# Changing a nanobody against a bacterial peroxiredoxin

The target is a bacterial peroxiredoxin: MKHVPRILAILALSTAAAFAAPEIGKPAPDFSLKDASGKEVKLSDYKGKYVVLEWVNFGCPFVKKHYGSGNMQALQKDLTGKGAVWLSICSSAEGKQGFFPKGEVAAAVKENGSNATDYLIDASGEVGKLYGAVTTPEMFLINPEGELVYKGAIDSAASPDPATIKDATNYVKAAFEEASAGKPVSNPSTKSYGCSVKY

The starting nanobody, numbered sequentially along its chain: QVQLVESGGGLVQAGDSLRLSCAASGLTISNYLMGWFRQAPGREREFVASIDSDDGETYGTDSVKGRFAISRDNAKNTMYLQMNSLKPEDTAVYYCAAFRGLGALSYFDYWGQGTQVTVSS

The two are predicted to dock like this:
């Protein structure tokens, strides 16, 4: 009798939700999120440009791998210098790793040296779940027509060790170079690695 | 003085199990990202598994998923790697490591001396 409540807790987070995660070659789901200044940012406002979505949690060791090494900042600068929009999205719930109170977000972004176009707050997790984001980092590339052309890992080295970066294939960079040259993306979907998103 | 001491390695046959231990002193393992790495002769050191300081979330590489499980016992200040269904490809020196966090690119705070695991066919 008294053991029933524990069985019910097992069902908690099936997140059986959902409808399909975004599909390569189909329109990326639109969304609207606020940045650190409270400005509303809508994905569809960036039609005509490549958009990178980066799921981020600055407390995650796999994110720290890329920000601590400068690899993420260099990639952000490279792609935005070529006209792409880079949107970092944090879906950490309030009180969980990676969440910053509103007044602290801008300082956290600066401390990490981010070169992203904007940092978007998804504390409800609605957009993270809409995209099926399961790790930080997790990367999505959206073409100027608003279609998803890459989803998955940032690179081929599923390790928190930054020494692995130099020999890894950067999947986001490769996808951007291929798609922007009018070529099919060689690896349009990869298995992401990192911490679970802290929904 | 921080020390990480691995134990539990040895010579086993393919299909066997081993449990590695990493006993820590001079630090509290629940405050660190703790990880296992391995290095086979003539190859680069590779990541095997980690357990996060925050919520204890674990991660393991694809080549070991379903076979290896990382865990920790905070009361004993000890991390473990349970290795099941061992393959000759798992032969390596296994190292435990503790990582402090953001700000130190190649600053891995502490490493153990390693323990040899040899899997014969």
């Amino acid at each position: 009798m008294k053991h029933v409540p524990r069985i019910l807790a097992i069902l908690a987070l099936s997140t059986a939700a959902a409808f399909a995660a975004p599909e390569i070659g189909k329109p990326a789901p639109d969304f609207s999120l606020k940045d650190a200044s409270g400005k509303e940012v809508k994905l569809s406002d960036y039609k005509g440009k490549y958009v990178v979505l980066e799921w981020v949690n600055f407390g995650c060791p796999f994110v720290k791998k890329h920000y601590g090494s400068g690899n993420m900042q260099a990639l952000q600068k490279d792609l935005t210098g070529k006209g792409a929009v880079w949107l970092s999205i944090c879906s950490s719930a309030e009180g969980k790793q990676g969440f910053f109170p509103k007044g602290e977000v801008a300082a956290a972004v600066k401390e990490n040296g981010s070169n992203a176009t904007d940092y978007l707050i998804d504390a409800s997790g609605e957009v993270g779940k809409l995209y099926g984001a399961v790790t930080t980092p997790e990367m999505f590339l959206i073409n100027p027509e608003g279609e998803l052309v890459y989803k998955g890992a940032i690179d081929s080295a599923a390790s928190p060790d930054p020494a692995t970066i130099k020999d890894a294939t950067n999947y986001v960079k490769a996808a951007f170079e291929e798609a922007s040259a009018g070529k099919p993306v060689s690896n349009p979907s990869t298995k992401s690695y990192g911490c679970s998103v802290k929904y | 003085q921080v020390q990480l001491v691995e134990s539990g390695g040895g010579l086993v046959q393919a299909g066997d199990s081993l449990r590695l231990s990493c006993a820590a002193s001079g630090l509290t393992i629940s405050n660190y990202l703790m990880g296992w790495f391995r290095q086979a002769p003539g190859r680069e050191r590779e990541f095997v598994a980690s357990i996060d300081s925050d919520d204890g979330e674990t991660y393991g590489t694809d080549s070991v998923k379903g076979r290896f499980a990382i865990s920790r016992d905070n009361a004993k200040n000890t991390m473990y790697l349970q290795m099941n269904s061992l393959k000759p490809e798992d032969t390596a020196v296994y190292y435990c490591a503790a990582f402090r966090g953001l700000g130190a690119l190649s600053y891995f705070d502490y490493w153990g001396q390693g323990t040899q695991v040899t899997v014969s066919s």

Every structure and every effect on binding here comes from a computer prediction, and none has been measured.

## S50P

S50P, in the binder's CDR2 loop, is predicted to leave the hold on the target looser than in the starting design. The original serine only grazes target F62. With proline, the mutant has no reliable placement on the target, so there are no new contacts to inspect. Proline restricts the backbone and removes an amide hydrogen, which may disturb the local fold. The starting design stays as the parent, the design that receives the next change.

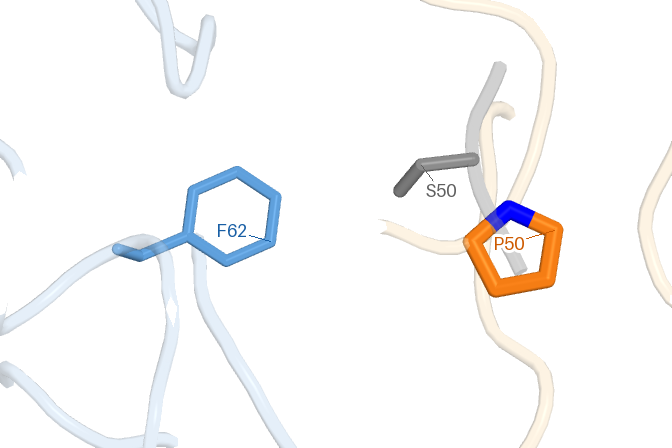
S50P beside target F62, with the old side chain in gray, the new one in orange and the target in blue. The close-ups each come from a single predicted structure, whose polar contacts are dashed; some don't hold up in repeat predictions, and the text doesn't count them.

## D52Y

D52Y, also in CDR2, greatly weakens predicted binding. The parent's aspartate sits at the edge of contact with target Q97, C195 and K198, while the tyrosine mutant cannot be positioned with any certainty. A bulky ring may not fit here, and losing a negative charge near the target's lysine could add to the cost. The change is dropped.

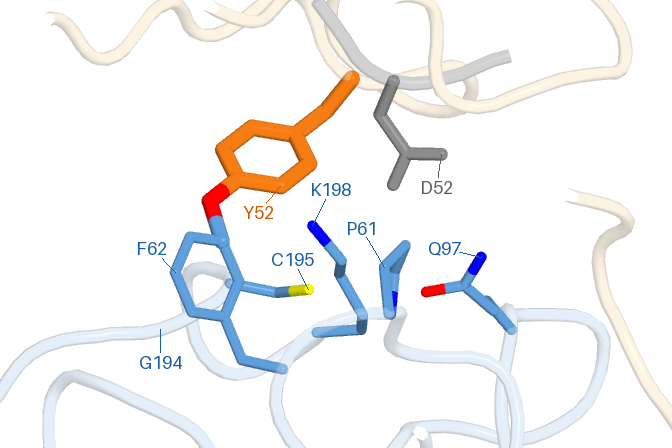
D52Y with target P61, F62, Q97, C195 and K198.

## L33F

L33F, in CDR1, makes modelled binding stronger. Leucine rests against target P61, and phenylalanine keeps that contact while reaching target F62 and P160. Prolines and aromatic rings offer nonpolar faces that suit another ring, which plausibly outweighs the lost contact between binder Y59 and target Y193. This mutant becomes the parent.

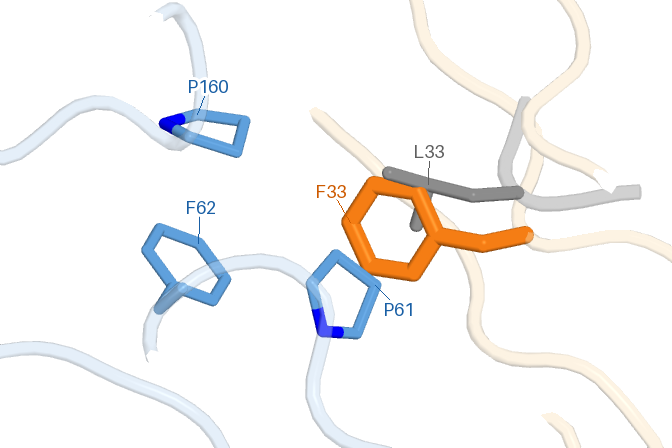
L33F with target P61, F62 and P160.

## Y59D

Y59D, in CDR2, leaves the binder with a looser predicted grip than the parent's. Tyrosine lies against target F62, whereas aspartate merely brushes target G194. Binder F37 gains a contact with target P160, but a short, charged side chain seems a poor substitute for a ring beside phenylalanine. The parent keeps Y59.

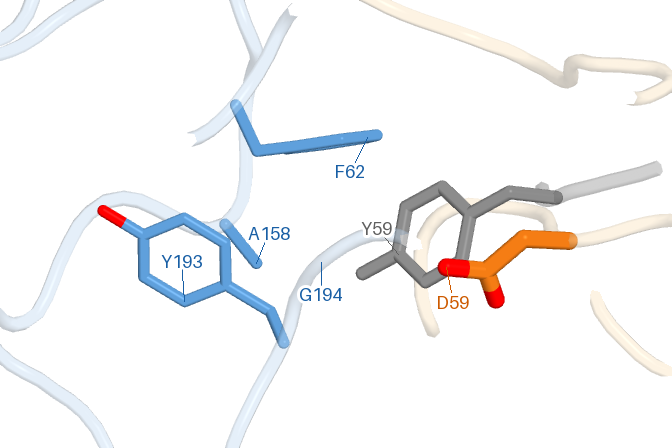
Y59D with target F62, A158, Y193 and G194.

## E57Q

E57Q, in CDR2, is computed to weaken binding. Glutamate nestles against target S196, hydrogen-bonds to it and forms a salt bridge with target K198. Glutamine is similar in size but neutral, and retains only a faint contact with S196.

Binder D52 and D55 pick up hydrogen bonds to that serine, but the salt bridges from binder D55 to target K198 and from binder E44 to target K166 disappear. Charge pairing appears to matter more than the replacement bonds, and E57 stays.

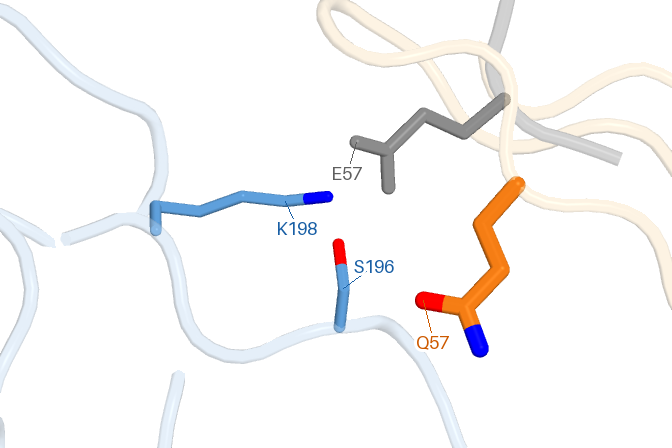
E57Q with target S196 and K198.

## D55Q

D55Q, in the same loop, makes predicted binding weaker. Aspartate forms a salt bridge with target K198, while glutamine finds no lasting partner. Together with the previous mutant, this suggests that the lysine is best met by acids at both binder positions 55 and 57. The parent is unchanged.

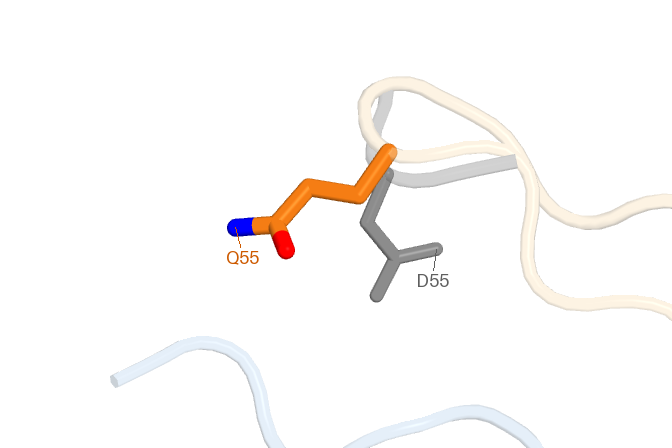
D55Q, with the old binder laid onto the new pose and no target residue near enough to draw.

## S106M

S106M, in CDR3, is expected to leave the hold on the target tighter. Serine hardly reaches target K64, but methionine settles against it. Lysine has a long hydrocarbon stem beneath its charged tip, and a flexible nonpolar side chain may make good use of that surface.

Elsewhere, binder Y59 regains target Y193, while binder D52 loses a salt bridge with target K198 and binder Y107 loses contact with target P162. The new parent carries L33F and S106M.

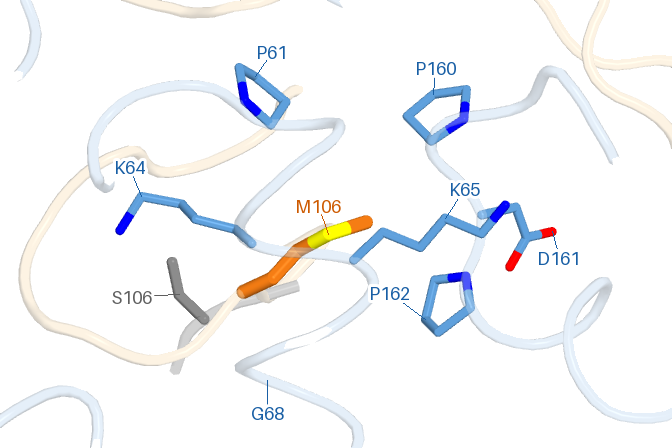
S106M with target K64 and surrounding residues, including P61, K65, G68 and P162.

## E57Q and A104N

Together, E57Q in CDR2 and A104N in CDR3 sharply weaken modelled binding. Binder position 57 again gives up its hydrogen bonding to target S196 and its salt bridge with target K198. Binder D62 also loses its salt bridge with target K191, and binder F47 comes away from target F62.

At position 104, alanine leans on target N112, whereas asparagine hydrogen-bonds to target E111 and N112. E57Q was unfavorable alone and probably contributes, but the effect of A104N cannot be separated out. Neither change is kept.

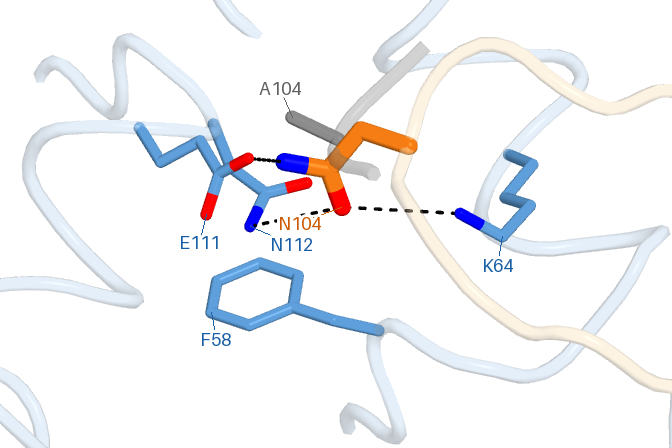
A104N with target F58, K64, E111 and N112.

## F33I

F33I makes computed binding much weaker. Phenylalanine spans target P61, F62 and P160, but isoleucine reaches only P61. Binder F47 also loses target F62, and the backbone of binder G103 loses its hydrogen bond to target K64. Being nonpolar is apparently not enough here: isoleucine branches close to the backbone and may be the wrong shape to cover this patch. The parent retains F33.

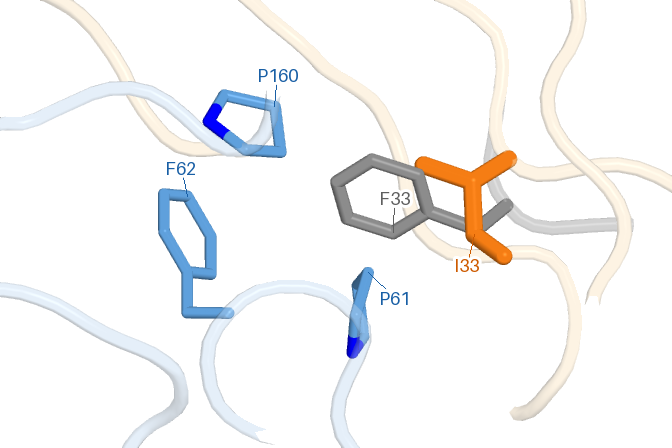
F33I with target P61, F62 and P160.

## E57I

E57I leaves the predicted hold far looser than the parent's. Isoleucine's side chain can reproduce neither glutamate's hydrogen bonds to target S196 nor its salt bridge with target K198, and it only skims the serine. Binder D55 loses its bridge to K198 as well. This polar patch seems poorly served by a hydrocarbon, and the change is discarded.

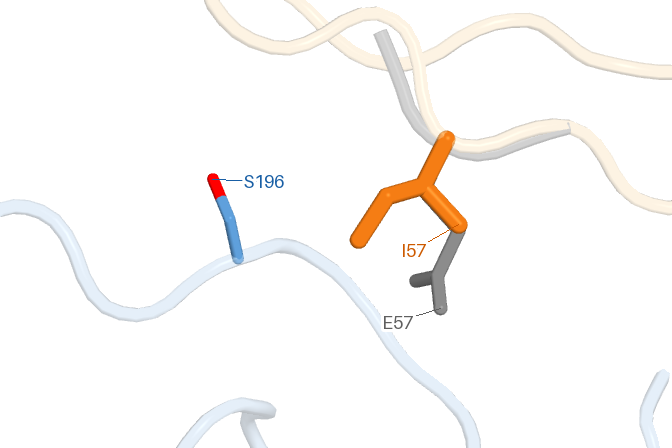
E57I with target S196, the old binder laid onto the new pose.

## F33W and G103N

F33W in CDR1, paired with G103N in CDR3, is predicted to weaken binding. Tryptophan covers target P61, F62 and P160, just as phenylalanine does. At binder position 103, glycine's backbone hydrogen bond to target K64 gives way to a bond from asparagine to target E111.

Other contacts shift too: binder D52 gains a salt bridge with target K198, while binder E57 loses its own, along with its bond to the backbone of target S196. Those losses may explain the result, though either change could be responsible. Neither is carried forward.

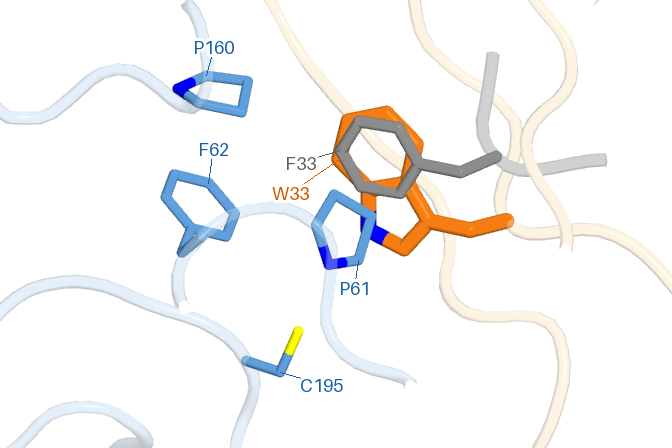
F33W with target P61, F62, P160 and C195.

## F33L and L105F

F33L, which restores the starting residue, and L105F in CDR3 together make predicted binding much stronger. Binder L105 has only glancing contact with target K64 and G68. F105 lies against target G70 and Q73, and its backbone hydrogen-bonds to the backbones of target Y67 and G68. Binder L33 keeps target P61 and P160 but lets go of F62.

Binder F37, D52 and F99 gain contacts with target P160, P61 and D161, respectively, while the links from binder F47 to target F62 and from binder G103 to target K64 are lost. A better-seated CDR3 is a plausible explanation, but neither change is tested alone on this parent, so the credit belongs to the pair. This mutant becomes the parent.

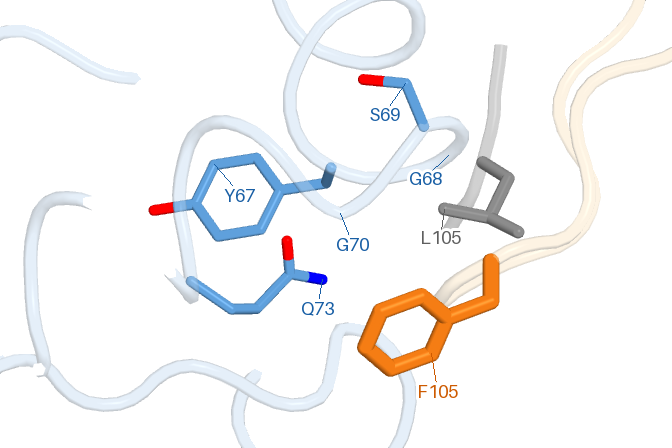
L105F with target Y67, G68, S69, G70 and Q73, the old binder laid onto the new pose.

## L102R

L102R, in CDR3, leaves the modelled grip much looser. Leucine just reaches target E111. Arginine might seem a natural partner for that acid, yet it makes no persistent target contact, and binder D54 loses its contact with target Q97. These small differences do not explain so large a drop. L102 stays.

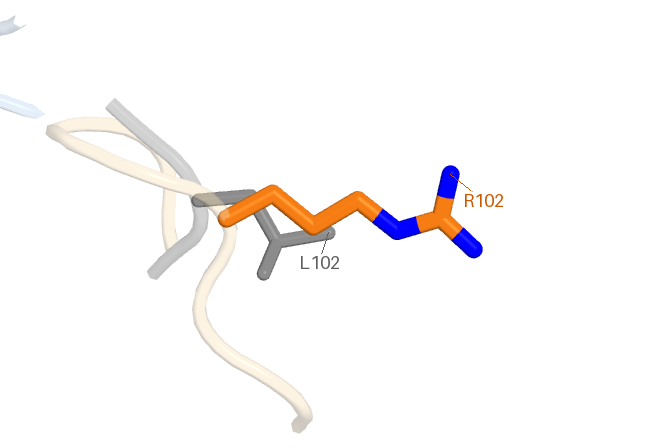
L102R, with no target residue close enough to draw.

## A104R

A104R is expected to weaken binding. Alanine sits against target N112 and shares a backbone hydrogen bond with target E111. Arginine still engages both, and adds contact with target Y67 and a backbone bond to target G68.

However, binder F105 loses its backbone bonds to target Y67 and G68, and binder G101 loses its bond to target K64. The larger residue seems to gain contacts at its neighbors' expense, and the parent keeps alanine.

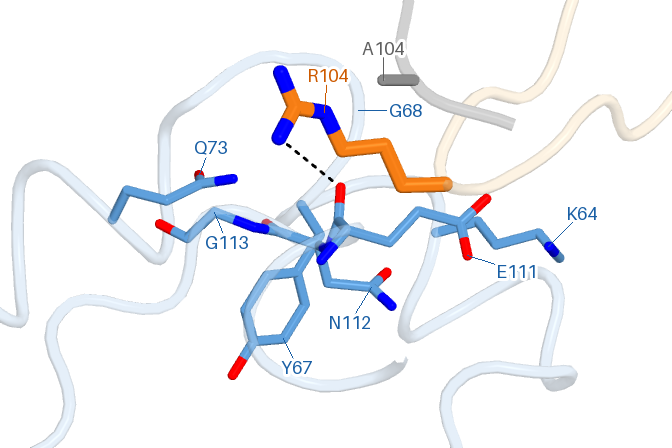
A104R with target K64, Y67, G68, E111 and N112, the old binder laid onto the new pose.

## G103S

G103S makes predicted binding far weaker. Glycine lightly contacts target Y67, G68, E111 and N112, while serine brushes only Y67 and G68. The contacts alone do not account for the size of the effect. Glycine allows backbone angles that other residues resist, and CDR3 may need that freedom. The change is dropped.

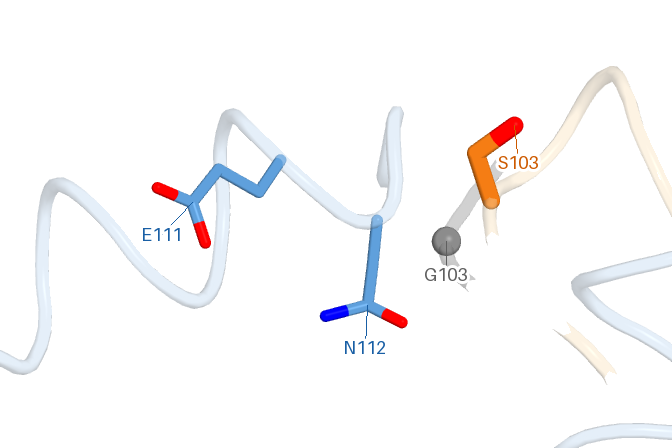
G103S with target E111 and N112.

## The final design

The best design overall carries L105F and S106M, with position 33 back at leucine. It is predicted to bind far more strongly than the starting nanobody, and its interface is modelled with confidence.

Its sequence is: QVQLVESGGGLVQAGDSLRLSCAASGLTISNYLMGWFRQAPGREREFVASIDSDDGETYGTDSVKGRFAISRDNAKNTMYLQMNSLKPEDTAVYYCAAFRGLGAFMYFDYWGQGTQVTVSS

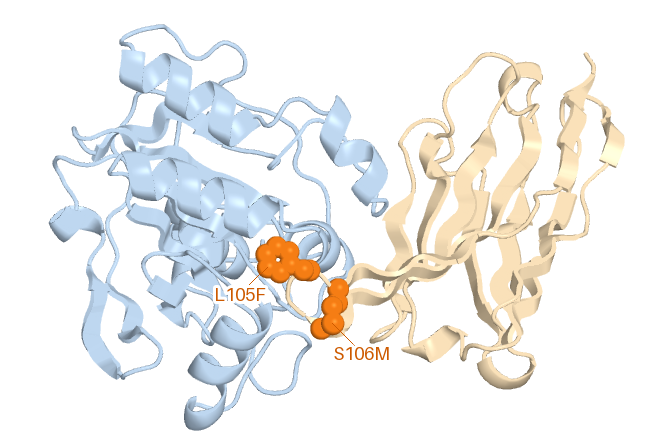
The whole final complex, with the target in pale blue, the binder in pale orange and the L105F and S106M side chains as orange spheres.

## What this target wants from a binder

The predictions favor a CDR3 that lies closely along target K64 to Q73 and beside E111 and N112, held by backbone hydrogen bonds from binder G101, A104, F105 and M106. The preferred loop combines small residues, glycine at 103 and alanine at 104, with large nonpolar ones, phenylalanine at 105 and methionine at 106. Binder Y107 extends the contact to target P162.

In CDR2, they favor acids at binder positions 55 and 57 facing target K198, with E57 also hydrogen-bonding to target S196. The target's nonpolar P61, F62, P160 and Y193 are covered by binder L33, F37, F47 and Y59. At position 33, phenylalanine beats leucine as a lone change, although the best design pairs leucine with F105.

The predictions argue against removing the binder's charge at 55 or 57, replacing the ring at 59 with an acid, or placing isoleucine at 33, proline at 50 or tyrosine at 52. In CDR3, they disfavor serine at 103 and arginine at 102 or 104, even with the target's acidic E111 close by.